# Substitutions at the interface of a nanobody and a Saccharopolyspora zinc finger protein

The target is a zinc finger protein from Saccharopolyspora, or possibly one domain of it: MFIRSAGPVAYWRPAQGERHALSPEQRPYPGQAREALCGLRLTVTEPTDCDWFAETCSDCLVRAKALRDAREQA

The starting binder is a 123-residue nanobody (VHH): QVQLVESGGGLVQAGGSLRLSCTASGRTSSIKIMAWFRQAPGKERDRVSAIIWSSGITWYHDSVKGRFTISRDNAKNTVYLQMNSLKPEDTAVYYCAATTGSLDEGSPEPDYWGQGTQVTVSS

The two are predicted to dock like this:
């Protein structure tokens, strides 16, 4: 019997014109200093509707998919 | 789960117009964003336009601004792409896509895709 995690694989937040993935151990909050999965250091902001249209950081996407795949195999 | 069905593609002369439709069925209440993508042979799939389902806020790729209009009919769970002033470089397979779940926690990639509809613009 296998039980999958119910929590998110990552939290997605805008920075520097792209959407970046943050690790899921802690829910991000505005003003928090975080490091995205791609290595970008960012200050978390309150996302707007328009931020969801930004391009997706390709490194973050690859790393987030790897985390999903690893979770499903565990 | 969500199913997406596109229609409206075809062959048209440069300068002409087409309207694409995409109707969603299934768990449509979970849809947050509907989008149109296109993929020409040998190229990556690109986002053409998108609409936030709840607010109606729209986005357009620069290459189509002023020529394409995305709109929605929430009662029919349908999104439209009106394509005017078509150019040969608009030739591609056009895909309807949906992003579901939490915008805060969800993957930025669409969760569901239609099968695509061919648009061919002759010179």
């Amino acid at each position: 019997m296998f039980i999958r995690s119910a929590g998110p694989v990552a939290y997605w937040r805008p920075a520097q014109g792209e959407r970046h993935a943050l690790s899921p151990e802690q829910r991000p909050y505005p003003g928090q200093a975080r490091e995205a999965l791609c290595g970008l250091r960012l200050t978390v902001t309150e996302p707007t509707d328009c931020d969801w249209f930004a391009e997706t950081c390709s490194d973050c996407l690859v790393r987030a998919k790897a985390l999903r795949d690893a979770r499903e195999q565990a | 789960q969500v199913q997406l069905v596109e229609s409206g593609g075809g062959l048209v002369q440069a300068g002409g117009s087409l309207r694409l439709s995409c109707t969603a069925s299934g768990r449509t209440s979970s849809i947050k964003i509907m989008a149109w993508f296109r993929q020409a042979p040998g190229k990556e799939r690109d986002r053409v336009s998108a609409i936030i389902w709840s607010s109606g806020i729209t986005w357009y790729h620069d290459s189509v601004k002023g020529r394409f209009t995305i709109s929605r009919d929430n009662a029919k769970n349908t999104v439209y792409l009106q394509m005017n002033s078509l150019k040969p470089e608009d030739t591609a397979v056009y895909y309807c896509a949906a992003t579901t779940g939490s915008l805060d926690e969800g993957s930025p990639e669409p969760d569901y895709w239609g099968q695509g509809t061919q648009v061919t613009v002759s010179s």

In the starting complex, the binder's CDR3 loop lies against the target's Trp12 and Trp52, near the positively charged Arg13, Arg19 and Arg27. CDR2 and the binder's framework residue Arg47 meet a helical patch bearing the target's Asp49 and Phe53.

All structures are modelled, and the effects on binding are computed estimates that no experiment has tested. Residues are numbered sequentially along each chain, without an antibody numbering scheme. Each variant is compared with the parent sequence, meaning the best design up to that point.

## The CDR3 loop

The first variant combines Leu103Phe with Glu105Gly and is a far better predicted binder. Leu103 rests only on the target's Trp52, whereas Phe103 nestles among Trp12, Arg19, Pro47, Asp51 and Trp52, and its backbone hydrogen-bonds to Trp12 and Arg13. Gly105 gives up the glutamate's salt bridge to the target's Arg27 and its contact with Tyr11. Elsewhere, the binder's Lys32 and Ile33 reach Trp52, while its Ser55 loses a hydrogen bond to Asp49. The larger ring plausibly fills a pocket that leucine cannot, although neither substitution is tried alone. Both are carried forward.

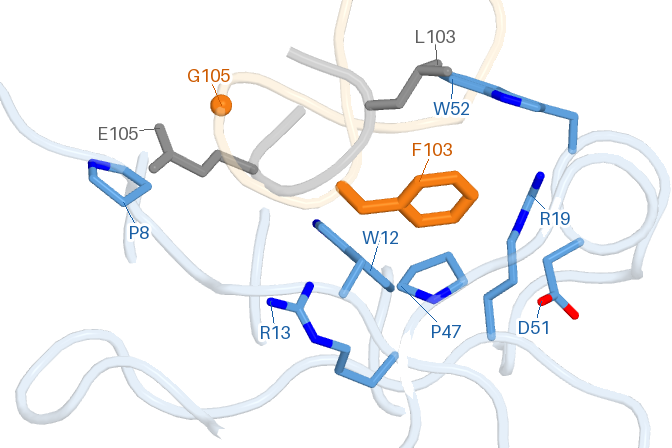
Leu103Phe and Glu105Gly, with old side chains in gray, new ones in orange and target residues, including Trp12, Arg19 and Trp52, in blue. Dashes in these pictures mark polar contacts in a single prediction; the text follows the consensus of the predictions, so the two can differ.

Gly101Glu is predicted to be neutral, leaving the parent sequence unchanged. Either residue only grazes the target's Trp52, so the added carboxylate finds no partner. A few neighbouring contacts lapse, including the hydrogen bond from the binder's Phe103 backbone to Arg13, with no evident cost.

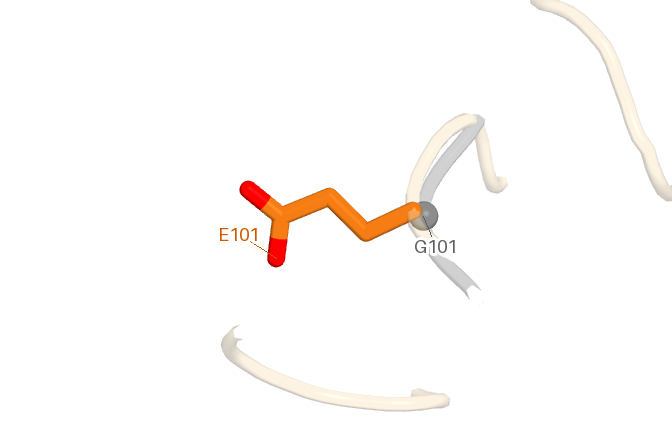
Gly101Glu, with no target residue near enough to be drawn.

With Glu109Arg, the modelled interaction gets much weaker. Glu109 forms a salt bridge with the target's Arg19, hydrogen-bonds to Thr56 and leans on Thr56 and Leu61. Of these contacts, arginine retains only Leu61. Exchanging a favourable ion pair for a positive charge near Arg19 is the likely cause, and the glutamate stays.

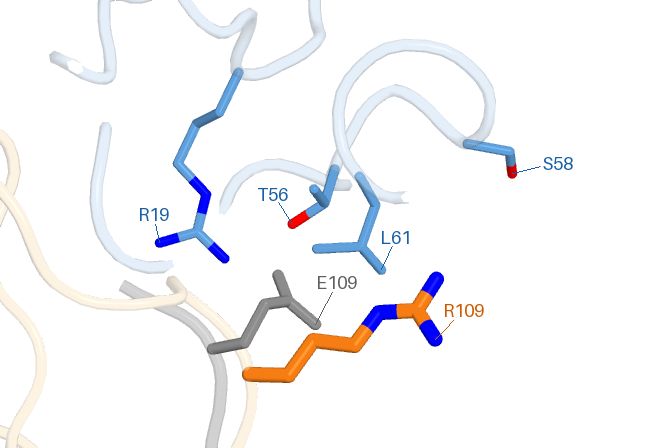
Glu109Arg with the target's Arg19, Thr56 and Leu61.

Ser107Ala is predicted to be beneficial. Serine scarcely reaches the target's Trp12, but alanine settles against it, and the backbone of the binder's Pro108 gains a hydrogen bond to Arg19. A methyl group probably suits this aromatic neighbour better than a hydroxyl, which is costly to strip of water. Ala107 joins the parent sequence.

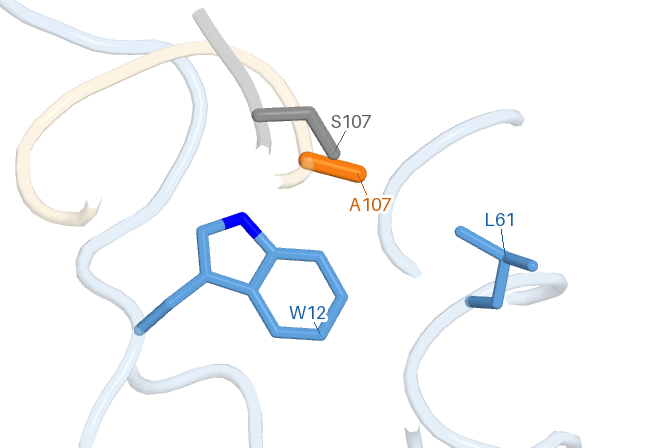
Ser107Ala with the target's Trp12 and Leu61.

Ser102Gly yields a better predicted binder and is also retained. Both residues merely brush the target's Trp12 and Trp52, so the contacts do not explain the gain. Glycine can adopt backbone angles that are unfavourable for other residues, which may help seat the adjacent Phe103.

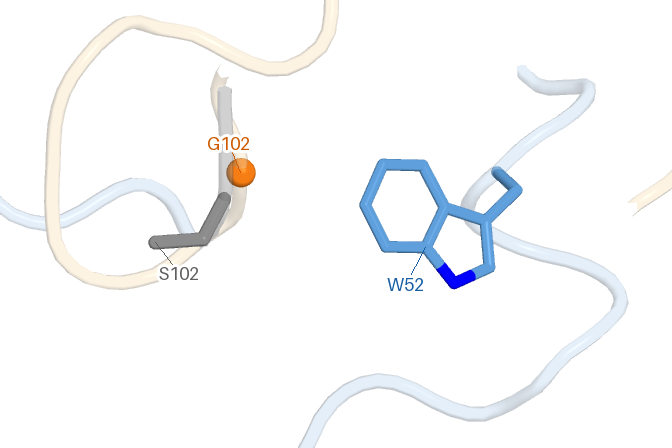
Ser102Gly beside the target's Trp52.

The variant carrying Gly101Ser and Phe103Pro is predicted to bind far worse and is discarded. Position 101 remains peripheral. Pro103 keeps the backbone hydrogen bond with the target's Trp12 and still meets Pro47 and Trp52, but it no longer packs against Trp12, Arg19 or Asp51 and loses the bond to Arg13. The binder's Arg47 also comes close to the like-charged Arg19. Loss of the aromatic ring is a reasonable explanation, though the serine may contribute.

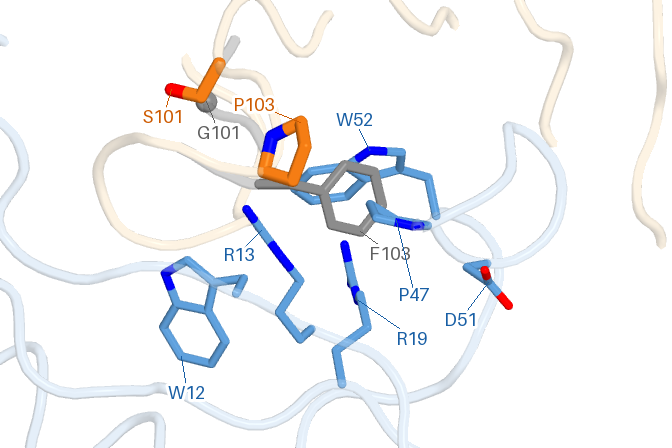
Gly101Ser and Phe103Pro, with target residues including Trp12, Arg19, Pro47 and Trp52.

## The CDRs around the target's Trp52 and Phe53

Ile51Asn, in CDR2, makes a poorer predicted binder and is not adopted. Isoleucine has only marginal contact with the target's Phe53, and asparagine has no consistent contact at all. So small a difference hardly accounts for the result. Isoleucine here commonly supports CDR2 from within the nanobody fold, a role that a polar amide may fill poorly.

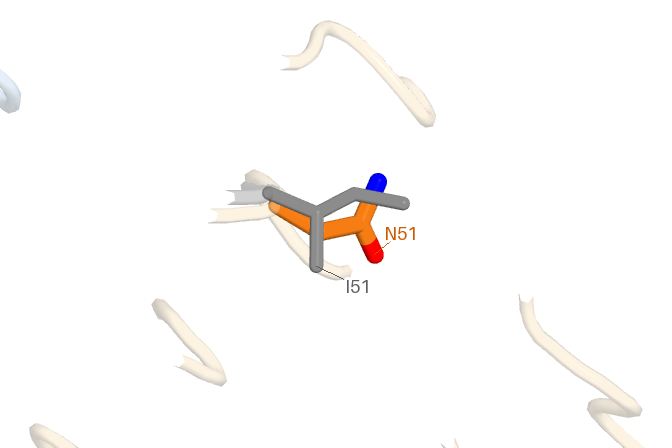
Ile51Asn, for which no target residue lies close enough to show.

In CDR1, Ile33Leu leaves predicted binding essentially unchanged. Leucine preserves the contact with the target's Trp52 and extends to Phe53, but the extra reach brings no clear advantage. Either aliphatic side chain appears adequate, and the parent sequence keeps isoleucine.

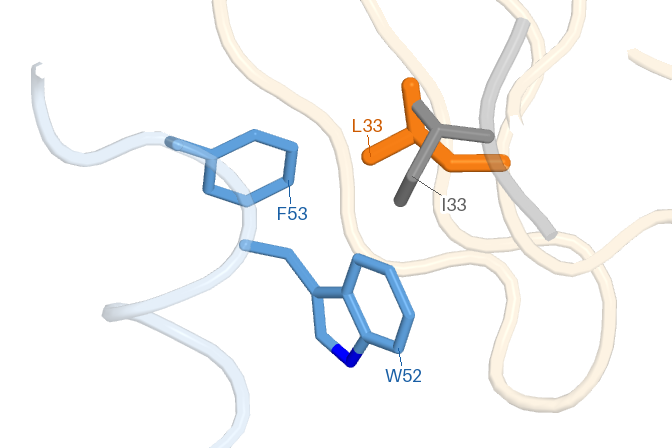
Ile33Leu with the target's Trp52 and Phe53.

Back in CDR3, Phe103Tyr is predicted to be strongly deleterious. Tyrosine retains the backbone bonds to the target's Trp12 and Arg13 and adds a hydrogen bond to the backbone of Trp52. However, it loses its packing against Arg19 and Asp51, and the binder's Pro108 parts from Trp52. The pocket seems to fit phenylalanine so closely that accommodating a hydroxyl costs more than the new bond repays. Phe103 remains.

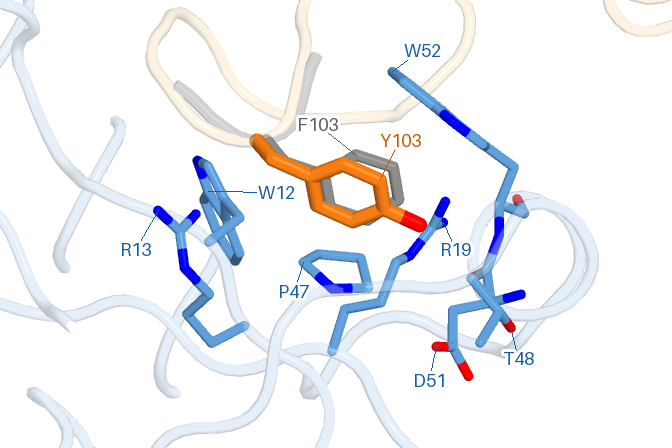
Phe103Tyr among target residues including Trp12, Arg19, Asp51 and Trp52.

Gly102Ala is predicted to bind much worse and is set aside. Alanine still skims the target's Trp52 and loses only a faint contact with Trp12, too little to explain the effect. Since serine is also poorer than glycine here, the loop probably needs a backbone conformation or a clearance that even a small side chain hinders.

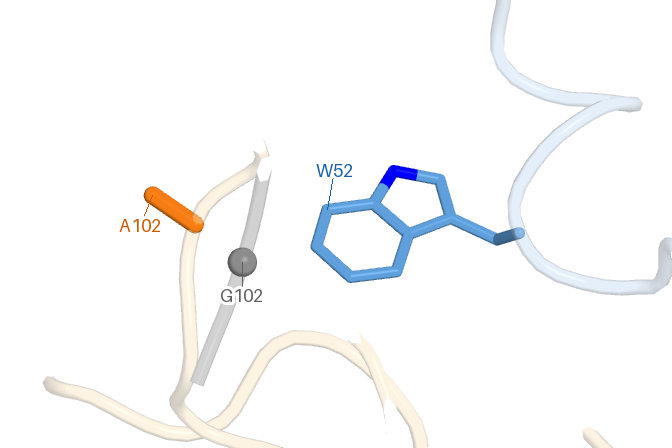
Gly102Ala beside the target's Trp52.

The modelled interaction weakens with Ile33His, so isoleucine is kept. Like leucine, histidine contacts both Trp52 and Phe53 of the target, and the binder's Gly105 even gains backbone hydrogen bonds to Ala10 and Trp12. Because leucine is tolerated with the same partners, the penalty may come from placing a polar imidazole against this hydrophobic surface.

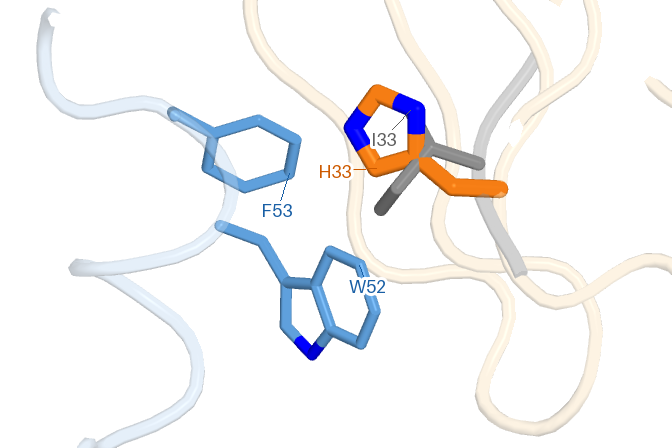
Ile33His with the target's Trp52 and Phe53.

Pro108Met gives a far poorer predicted binder and is not carried forward. Methionine reproduces proline's contacts with the target's Trp12, Arg19 and Trp52, including the backbone bond to Arg19. The losses lie elsewhere in the binder: Phe103 separates from Arg19, Ala107 from Trp12 and Ile57 from Phe53. This pattern suggests that proline's compact, rigid ring holds the surrounding residues in position.

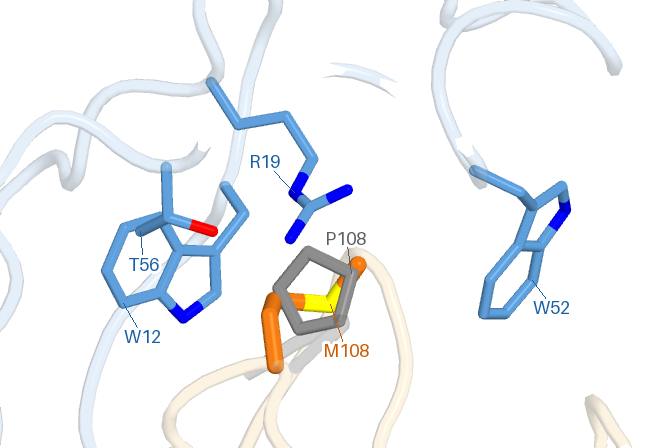
Pro108Met with the target's Trp12, Arg19, Trp52 and Thr56.

Ile57Met, in CDR2, is predicted to bind about as well as the parent sequence, which therefore stands. Both side chains lie against the target's Asp49 and Phe53. The position apparently accepts either a branched or an unbranched hydrophobic residue.

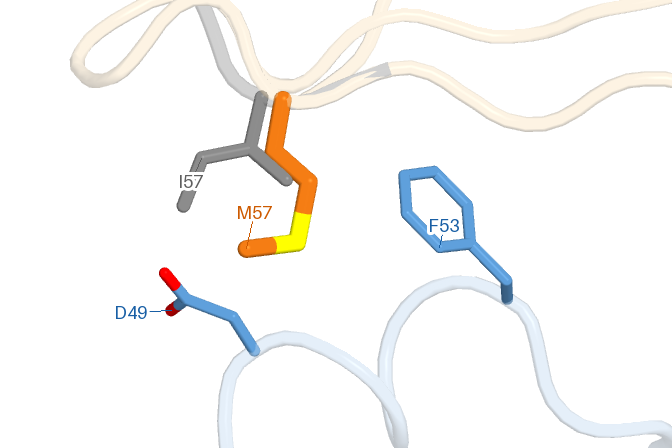
Ile57Met with the target's Asp49 and Phe53.

## The flanks of CDR3 and the adjoining CDR2 surface

Together, Thr99Ser and Gly101Thr are predicted to be strongly deleterious, and neither is kept. Position 99 loses its slight contact with the target's Trp52, while position 101 stays at the margin. Further along the loop, Gly105 and Gly106 gain backbone hydrogen bonds to the target, but Phe103 loses its bond to Arg13 and Pro108 leaves Trp52. The same losses accompany the neutral Gly101Glu, so they are an insufficient explanation. A change in loop shape is possible, but it cannot be assigned to either substitution.

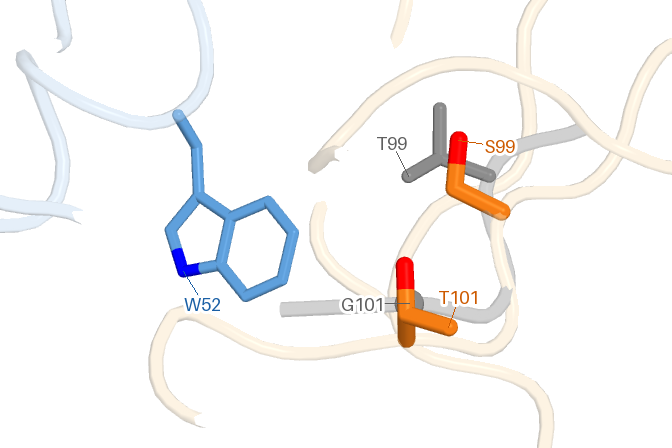
Thr99Ser and Gly101Thr near the target's Trp52.

When Trp59Phe is paired with Glu109Asn, the modelled interaction becomes far weaker. No reliable binding arrangement emerges, so the new contacts cannot be described. In the parent sequence, which is retained, Trp59 rests on the target's Phe53 and Glu109 engages Arg19 and Thr56. Asparagine cannot form a salt bridge, and phenylalanine offers less surface than tryptophan, so either change could be responsible.

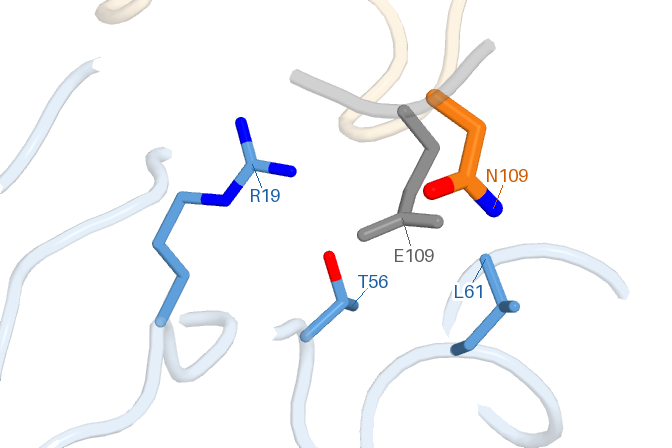
Glu109Asn with the target's Arg19, Thr56 and Leu61.

The combination of Gly102Tyr and Pro108Ile is a far poorer predicted binder and is dropped. Its placement on the target is too uncertain to interpret. It puts a bulky ring where glycine barely meets the target's Trp12 and Trp52, and removes the proline that sits against Trp12, Arg19 and Trp52. The result agrees with the earlier single substitutions at both positions, although the shares of these two are unknown.

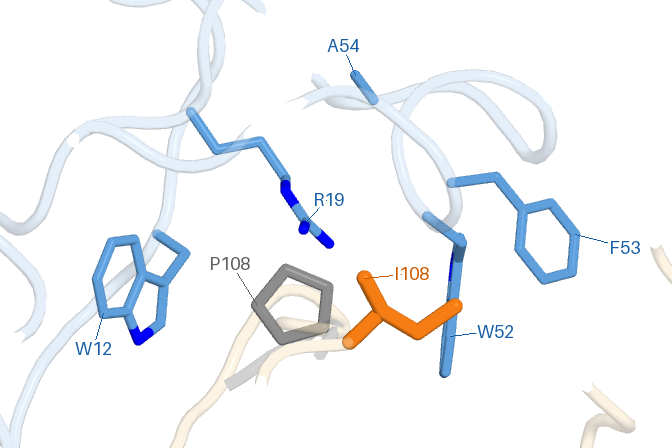
Pro108Ile among target residues including Trp12, Arg19, Trp52 and Phe53.

## The resulting interface

The best design overall carries Ser102Gly, Leu103Phe, Glu105Gly and Ser107Ala, all in CDR3. It is a far better predicted binder than the starting nanobody, and its interface is modelled with confidence.

Its sequence is: QVQLVESGGGLVQAGGSLRLSCTASGRTSSIKIMAWFRQAPGKERDRVSAIIWSSGITWYHDSVKGRFTISRDNAKNTVYLQMNSLKPEDTAVYYCAATTGGFDGGAPEPDYWGQGTQVTVSS

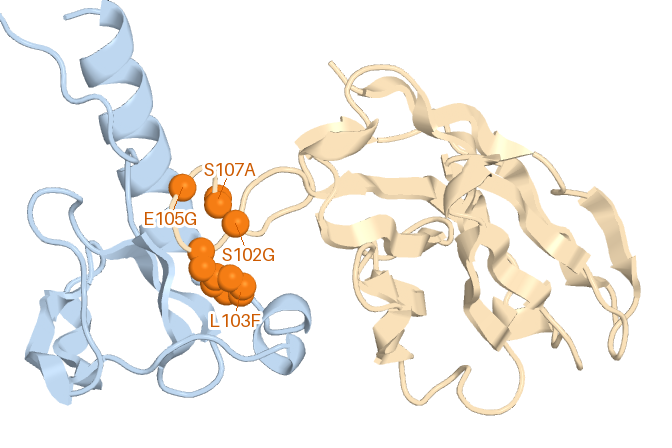
The final complex, with the target in pale blue, the binder in pale orange and the side chains that differ from the start as orange spheres.

## What the target asks of a binder

The predictions favour phenylalanine at binder position 103, enclosed by the target's Trp12, Arg19, Pro47, Asp51 and Trp52. Around it they favour glycine at 102, alanine at 107 against Trp12, and proline at 108. Acidic residues complement the target's arginines: Glu109 pairs with Arg19, and Asp104, which is never varied, pairs with Arg13 and Arg27. The salt bridge from position 105 appears dispensable, at least when Phe103 is present.

The target's Trp52 and Phe53 call for largely hydrophobic partners. Isoleucine or leucine serves at binder position 33, and isoleucine or methionine at 57. The binder's Lys32, Arg47, Ala50, Ile52 and Trp59 complete this surface, although none is tested individually.

The predictions argue against tyrosine at 103, even a small side chain at 102, replacement of Pro108, a positive charge at 109, and polar residues such as histidine at 33 or asparagine at 51. An added hydrogen bond is not enough to improve predicted binding here, and the favoured designs are those that preserve the close fit of CDR3 against the target's Trp12, Arg19 and Trp52.